The surface covered by this nanobody was a stretch of β-strands and adjoining loops, where aromatic and aliphatic side chains lay among charged ones. It belonged to a Bacteroidota nicotinic acid mononucleotide adenyltransferase, of which the sequence may represent one domain. All structures and binding effects described here were computed, not measured.

Target: MKTMINLVVVGFLMAFGAQAQSTSVYEKVGDQIKVTRYFENSDQVKEVGFFKDGKSHGQWTEYSASGEIRVEATYVEGKKEGAWFVWSDDRKTLHEVNYQANSIANHREWSLAQENLRVEK

Starting nanobody: QVQLQESGGGLVQAGGSLRLSCAASGRTSSNFVMGWFRQAPGKEREFVAAVDWDGGSTYNADSVKGRFTISRDNAKNTVSLQMNSLKPEDTAVYYCAADWAPGAGLDDYQYWGQGTQVTVSS

A model of the two together, with the target as the first chain:
Amino acid sequence: MKTMINLVVVGFLMAFGAQAQSTSVYEKVGDQIKVTRYFENSDQVKEVGFFKDGKSHGQWTEYSASGEIRVEATYVEGKKEGAWFVWSDDRKTLHEVNYQANSIANHREWSLAQENLRVEK
Amino acid sequence: QVQLQESGGGLVQAGGSLRLSCAASGRTSSNFVMGWFRQAPGKEREFVAAVDWDGGSTYNADSVKGRFTISRDNAKNTVSLQMNSLKPEDTAVYYCAADWAPGAGLDDYQYWGQGTQVTVSS
Repeated sequence: MKTMINLVVVGFLMAFGAQAQSTSVYEKVGDQIKVTRYFENSDQVKEVGFFKDGKSHGQWTEYSASGEIRVEATYVEGKKEGAWFVWSDDRKTLHEVNYQANSIANHREWSLAQENLRVEK
Repeated sequence: QVQLQESGGGLVQAGGSLRLSCAASGRTSSNFVMGWFRQAPGKEREFVAAVDWDGGSTYNADSVKGRFTISRDNAKNTVSLQMNSLKPEDTAVYYCAADWAPGAGLDDYQYWGQGTQVTVSS
């Protein structure tokens, strides 16, 4: 299935290679490998990320089954790095976890009130 | 600032069952991927099972597939591992782990419990 990585782009997200191996689709992008993973039996993307030299690298994004971003993350050489943003299930809390090579430097929480369903706060 | 506390380890005869439980405390979120790892003496720690934040997606190592079932209760911030058809080779210290991360290596979990011993006698 060597060329199925490139052919994946034609079927985008639904490449034959992903169906044969798992719900994952791989694409070479420069010196990195982009991975797209789907929820089981679904066209909905679960996560998108990159590998460099066999290690997680660059921006990684995870989505809910309804397509909302739940996690925005960064890796450098397989280690967690920079600001990570993680939404609570009810989306009323946003976690900001700041990493330095897998170590948490600080962690902040942002509360998002429900009054924005009316007029501006 | 998340703390994980395992319970339920012990001695059990081969073919028997055991249920491990892990409670998460602190300023927790239901967004964690939570899982179980194990380490036998003289061996590297290995992945056993994990459950995604939504409780619907679970993953099992091939060595325990069909015998172990992971589940979570987000209302109680707990994850459990039901271990059936236990074998002597399942003897290990079992660790609960939790992480914010999507998609990276399973060995990079952020939070770890202290471990609970499971011993399966023949």

Residues are numbered sequentially along each chain, without an antibody numbering scheme. Each variant was made from, and compared with, the template, meaning the leading design at that point. All substitutions were in the binder.

## Isoleucine at 31

N31I, in CDR1, was predicted to bind worse. The asparagine had rested against target V86 and S88 and hydrogen-bonded to the backbone of W87. Isoleucine cannot make that side-chain bond, but the variant could not be placed reliably, so the cause remained uncertain.

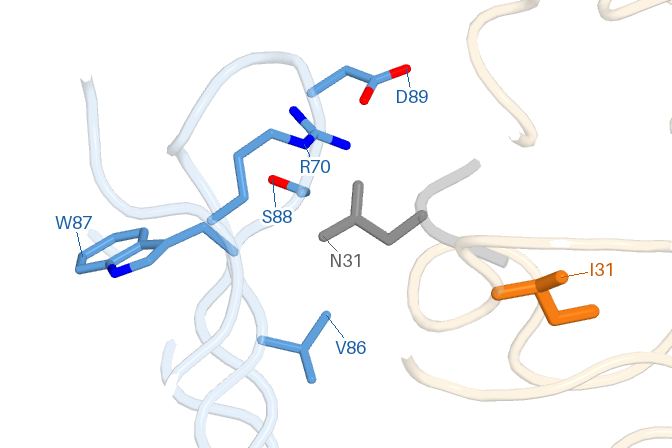
N31I laid onto the earlier pose near target V86, W87 and S88, with the old side chain gray, the new one orange and target residues blue. Only one of the repeated predictions is pictured each time, with dashes for its possible hydrogen bonds; the text counts only contacts that most of the models share.

## Glycine at 31

N31G left predicted binding about the same. The asparagine's contacts gave way to a backbone hydrogen bond with target R70, and binder A101 lost touch with target W84. The new bond may have offset these losses. The starting design remained the template.

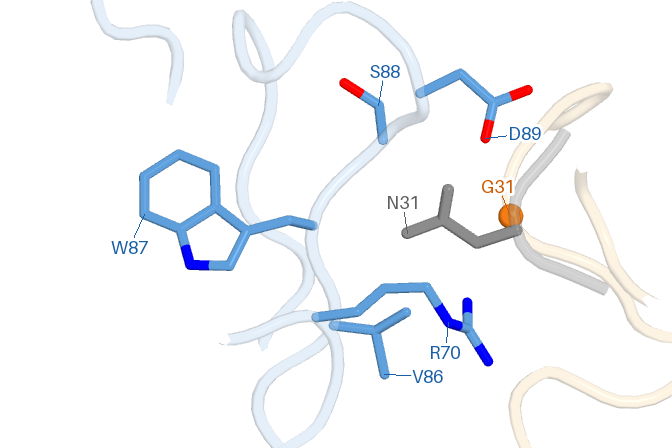
N31G with target R70, V86, W87 and S88.

## Aspartate at 31

With N31D, predicted affinity decreased. Aspartate has no amide to donate a hydrogen bond to the target's W87 backbone, and it might have been repelled by nearby target D89. Both ideas were tentative, since no dependable model of the complex emerged.

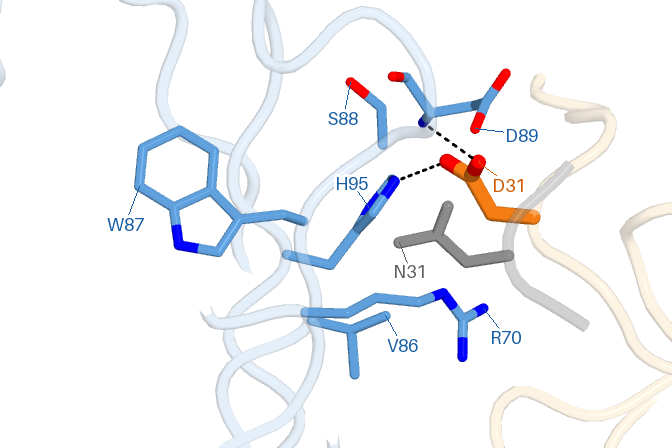
N31D with target V86, W87, S88 and D89.

## Glutamate at 108

D108E, in CDR3, made no appreciable difference to predicted binding. The aspartate had a backbone hydrogen bond to target K80, whereas the longer glutamate only grazed target K80 and N102. The binder shifted, and its A101 left target W84. Neither lost contact seemed essential, but the substitution was not kept.

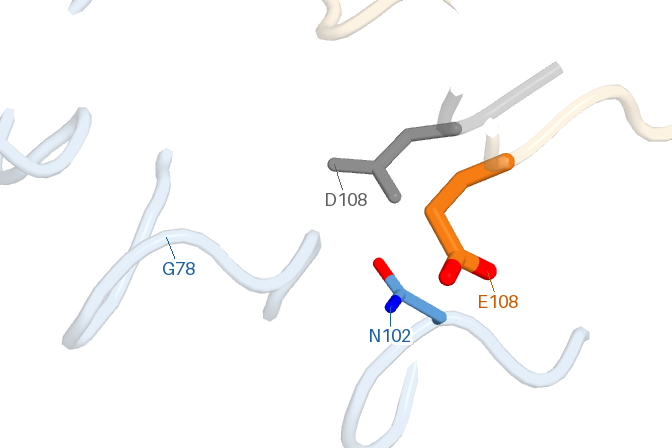
D108E with target G78 and N102.

## Phenylalanine at 103

The modelled interface improved with G103F, in CDR3. Glycine had offered only a backbone hydrogen bond to target E47. The phenyl ring lay against target W60, Y75, W84, V71 and A73, and also met E47, T61 and E62. Covering this largely aromatic, nonpolar patch probably supplied the gain.

The binder also resettled. Its W53 moved from target E62 to S88, its A101 reached target V71, and its N31 now lay against target H95. Salt bridges from binder R27 to target E109 and from binder D52 to target K46 were given up. This variant became the template.

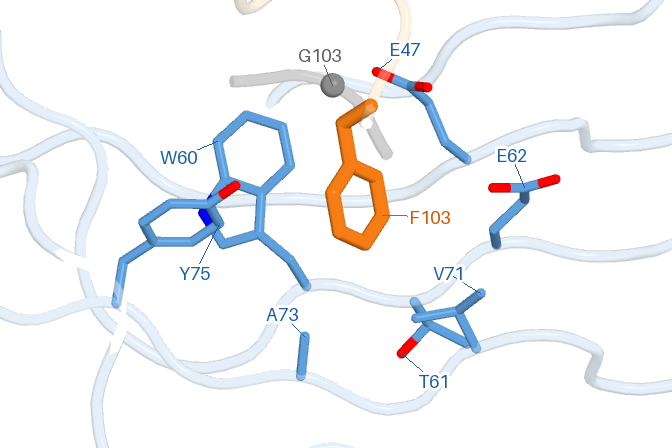
G103F with target E47, W60, V71, A73 and Y75.

## Proline at 103

F103P was predicted to diminish binding. Proline kept none of the phenylalanine's contacts, and the binder moved again. The salt bridges of binder R27 and D52 returned without making up the loss, which suggested that covering the aromatic patch was worth more than those ion pairs.

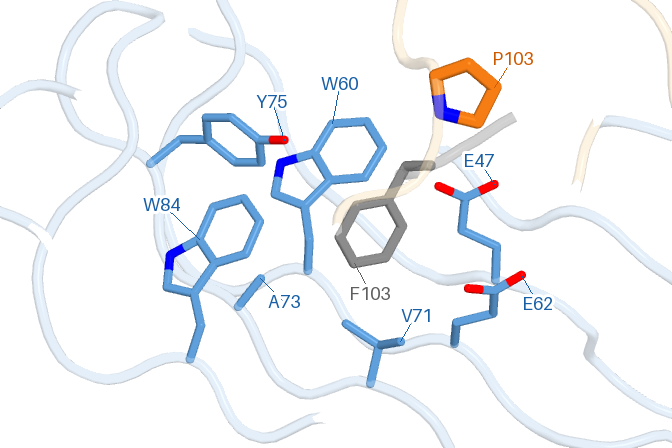
F103P with target W60, V71, Y75 and W84.

## Asparagine at 52

Predicted binding was weaker with D52N, in CDR2. The aspartate had only brushed target R70, while asparagine hydrogen-bonded to target E62. In the altered pose, binder N31 lost target H95 and binder W53 lost target S88. Those losses, or removing a negative charge near R70, may have outweighed the new bond.

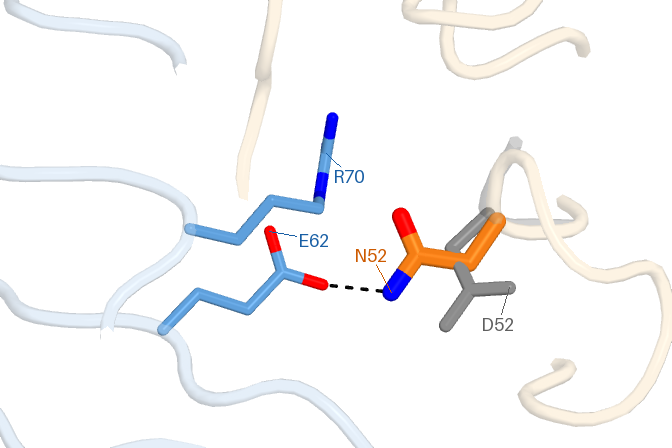
D52N with target E62 and R70, the old binder laid onto the new pose.

## Leucine at 31

The modelled interface deteriorated with N31L. Leucine retained the asparagine's contact with target H95 and added S88, with some movement of the binder, so the contacts alone did not explain the result. A greasy side chain may have been ill suited to these polar neighbours.

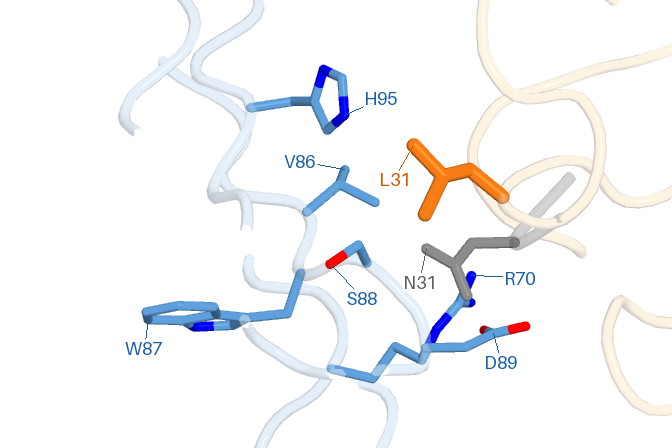
N31L with target S88, D89 and H95, the old binder laid onto the new pose.

## Asparagine at 99

D99N, in CDR3, was predicted to bind far worse. The aspartate had formed a salt bridge with target K80, and the variant could no longer be positioned with any certainty. Because asparagine keeps nearly the same shape without the charge, this ion pair was probably a principal anchor.

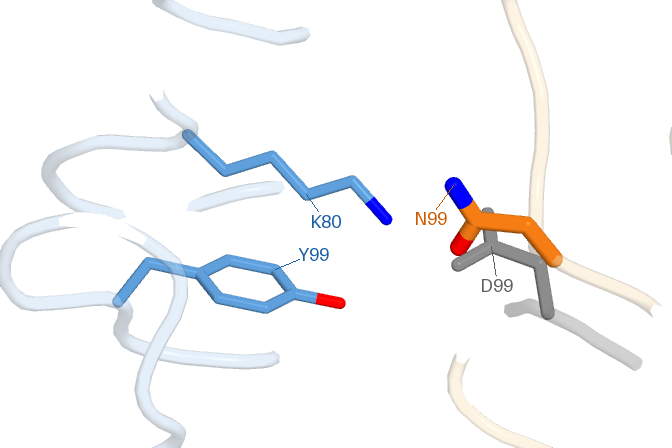
D99N with target K80 and Y99.

## Glycine at 106

Predicted affinity decreased with L106G, in CDR3. Leucine had leaned on target W60 and Y75, rings also touched by binder F103. Glycine made no lasting contact, and the pose changed. The loss of nonpolar cover was the likely cause, perhaps helped by a more flexible loop.

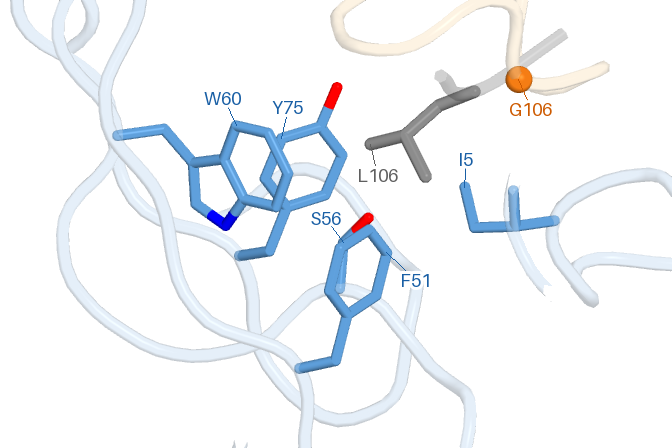
L106G with target F51, S56, W60 and Y75.

## Tyrosine at 100

For W100Y, in CDR3, predicted binding was weaker. Tryptophan had spanned target H95, V97 and H107, whereas tyrosine reached only V97. Aromatic character alone was apparently not enough, and the site seemed to need the breadth of the indole to meet both histidines.

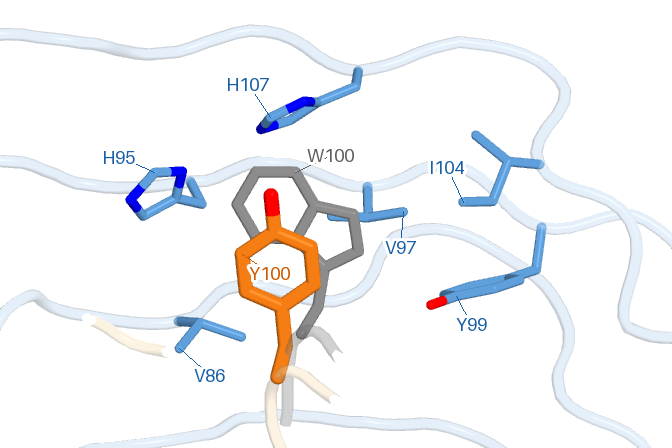
W100Y with target H95, V97 and H107.

## Isoleucine at 33

V33I, in CDR1, was predicted to bind worse. Valine had made only glancing contact with target R70, and isoleucine had no persistent partner on the target. So small a difference in contacts offered no clear explanation.

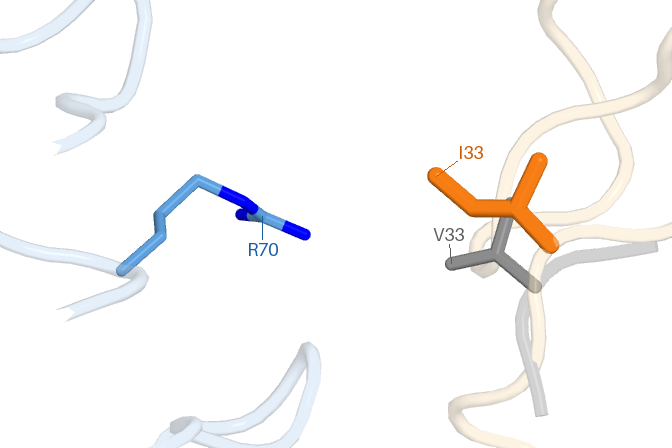
V33I with target R70.

## Alanine at 102

Predicted affinity was essentially unchanged by P102A, in CDR3. Neither residue held a stable contact with the target. Elsewhere, hydrogen bonds appeared from binder D99 to target Y99, from the binder's A101 backbone to target K80, and from binder D107 to target Y75. Binder N31 and W53 meanwhile lost target H95 and S88, respectively. The exchanges apparently balanced, and the template kept its proline.

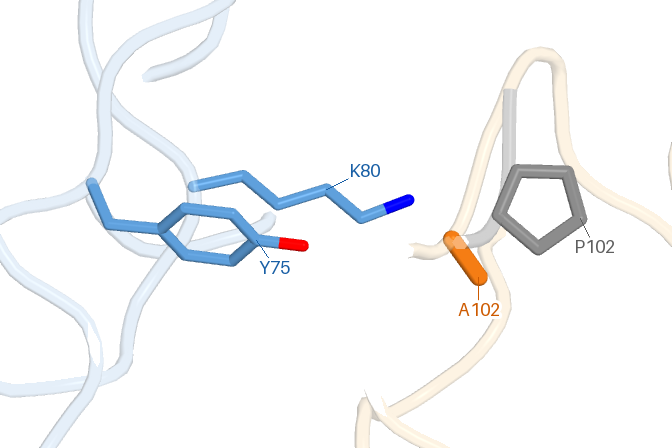
P102A with target Y75 and K80.

## Proline at 104

A104P, in CDR3, was predicted to diminish binding. In the template, the alanine backbone hydrogen-bonded to target E47. Proline lacks a backbone NH and restricts loop geometry, either of which could have disrupted that bond, although the variant gave no trustworthy pose to confirm it.

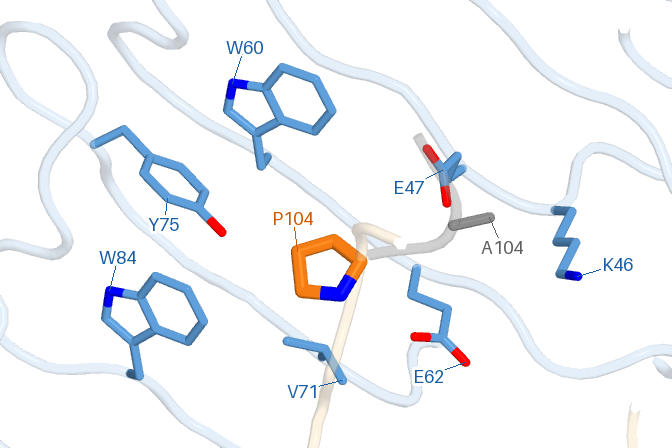
A104P laid onto the earlier pose, with target K46, E47 and W60.

## Serine at 104

Predicted affinity increased with A104S. Serine preserved the backbone hydrogen bond to target E47 and added one from its side chain. It also lay against target R37 and bonded to it through the backbone. A small hydroxyl seemed well matched to this charged spot beside the aromatic patch. The template now carried G103F/A104S.

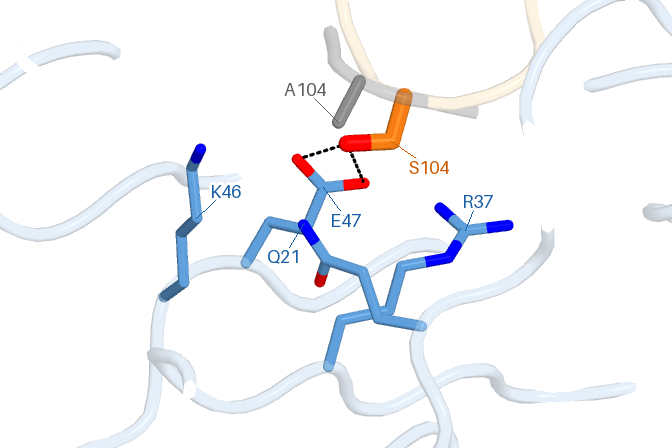
A104S with target R37 and E47.

## Aspartate at 31 on the current template

N31D was predicted to boost binding, and it was retained. Asparagine had simply rested against target H95, while aspartate hydrogen-bonded to that histidine and also touched target S88. The accompanying shift brought binder D54 close to target D89, a pairing of like charges that was evidently tolerated.

The same substitution had been unfavourable in the starting design, where position 31 faced target V86, S88 and the W87 backbone. The repositioning that came with G103F had probably given the carboxylate a suitable partner in H95.

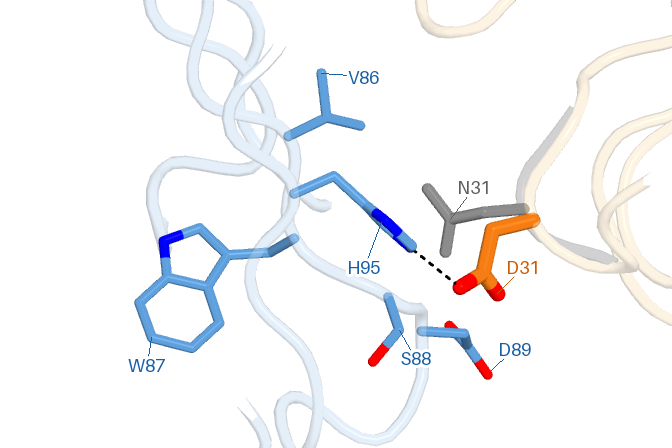
N31D with target S88, D89 and H95.

## The final design and the target's preferences

The best design overall carried N31D/G103F/A104S. It was predicted to bind far better than the starting nanobody, with moderate confidence in the modelled interface.

Final nanobody: QVQLQESGGGLVQAGGSLRLSCAASGRTSSDFVMGWFRQAPGKEREFVAAVDWDGGSTYNADSVKGRFTISRDNAKNTVSLQMNSLKPEDTAVYYCAADWAPFSGLDDYQYWGQGTQVTVSS

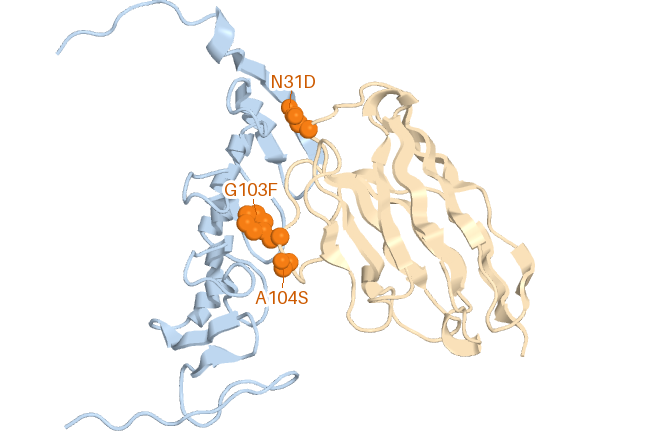
The final complex, with the target pale blue, the binder pale orange and the side chains that differ from the start as orange spheres.

The predictions favoured an interface carried mainly by CDR3. They called for a negative charge at binder position 99 to meet target K80, and a broad indole at 100 across target H95, V97 and H107. Phenylalanine at 103 suited the patch formed by target W60, V71, A73, Y75 and W84, with leucine at 106 extending the nonpolar cover. At 104 they favoured serine, with its hydroxyl and backbone available to target E47 and R37.

Outside CDR3, aspartate was preferred at 31 once that position faced target H95, and at 52, where it formed a salt bridge with target R70 in the final model. Binder positions 102 and 108 tolerated the substitutions tried. The predictions argued against neutralizing binder D99 or D52, shrinking the side chains at 100 or 106, placing proline at 103 or 104, putting leucine or isoleucine at 31, and lengthening V33 to isoleucine.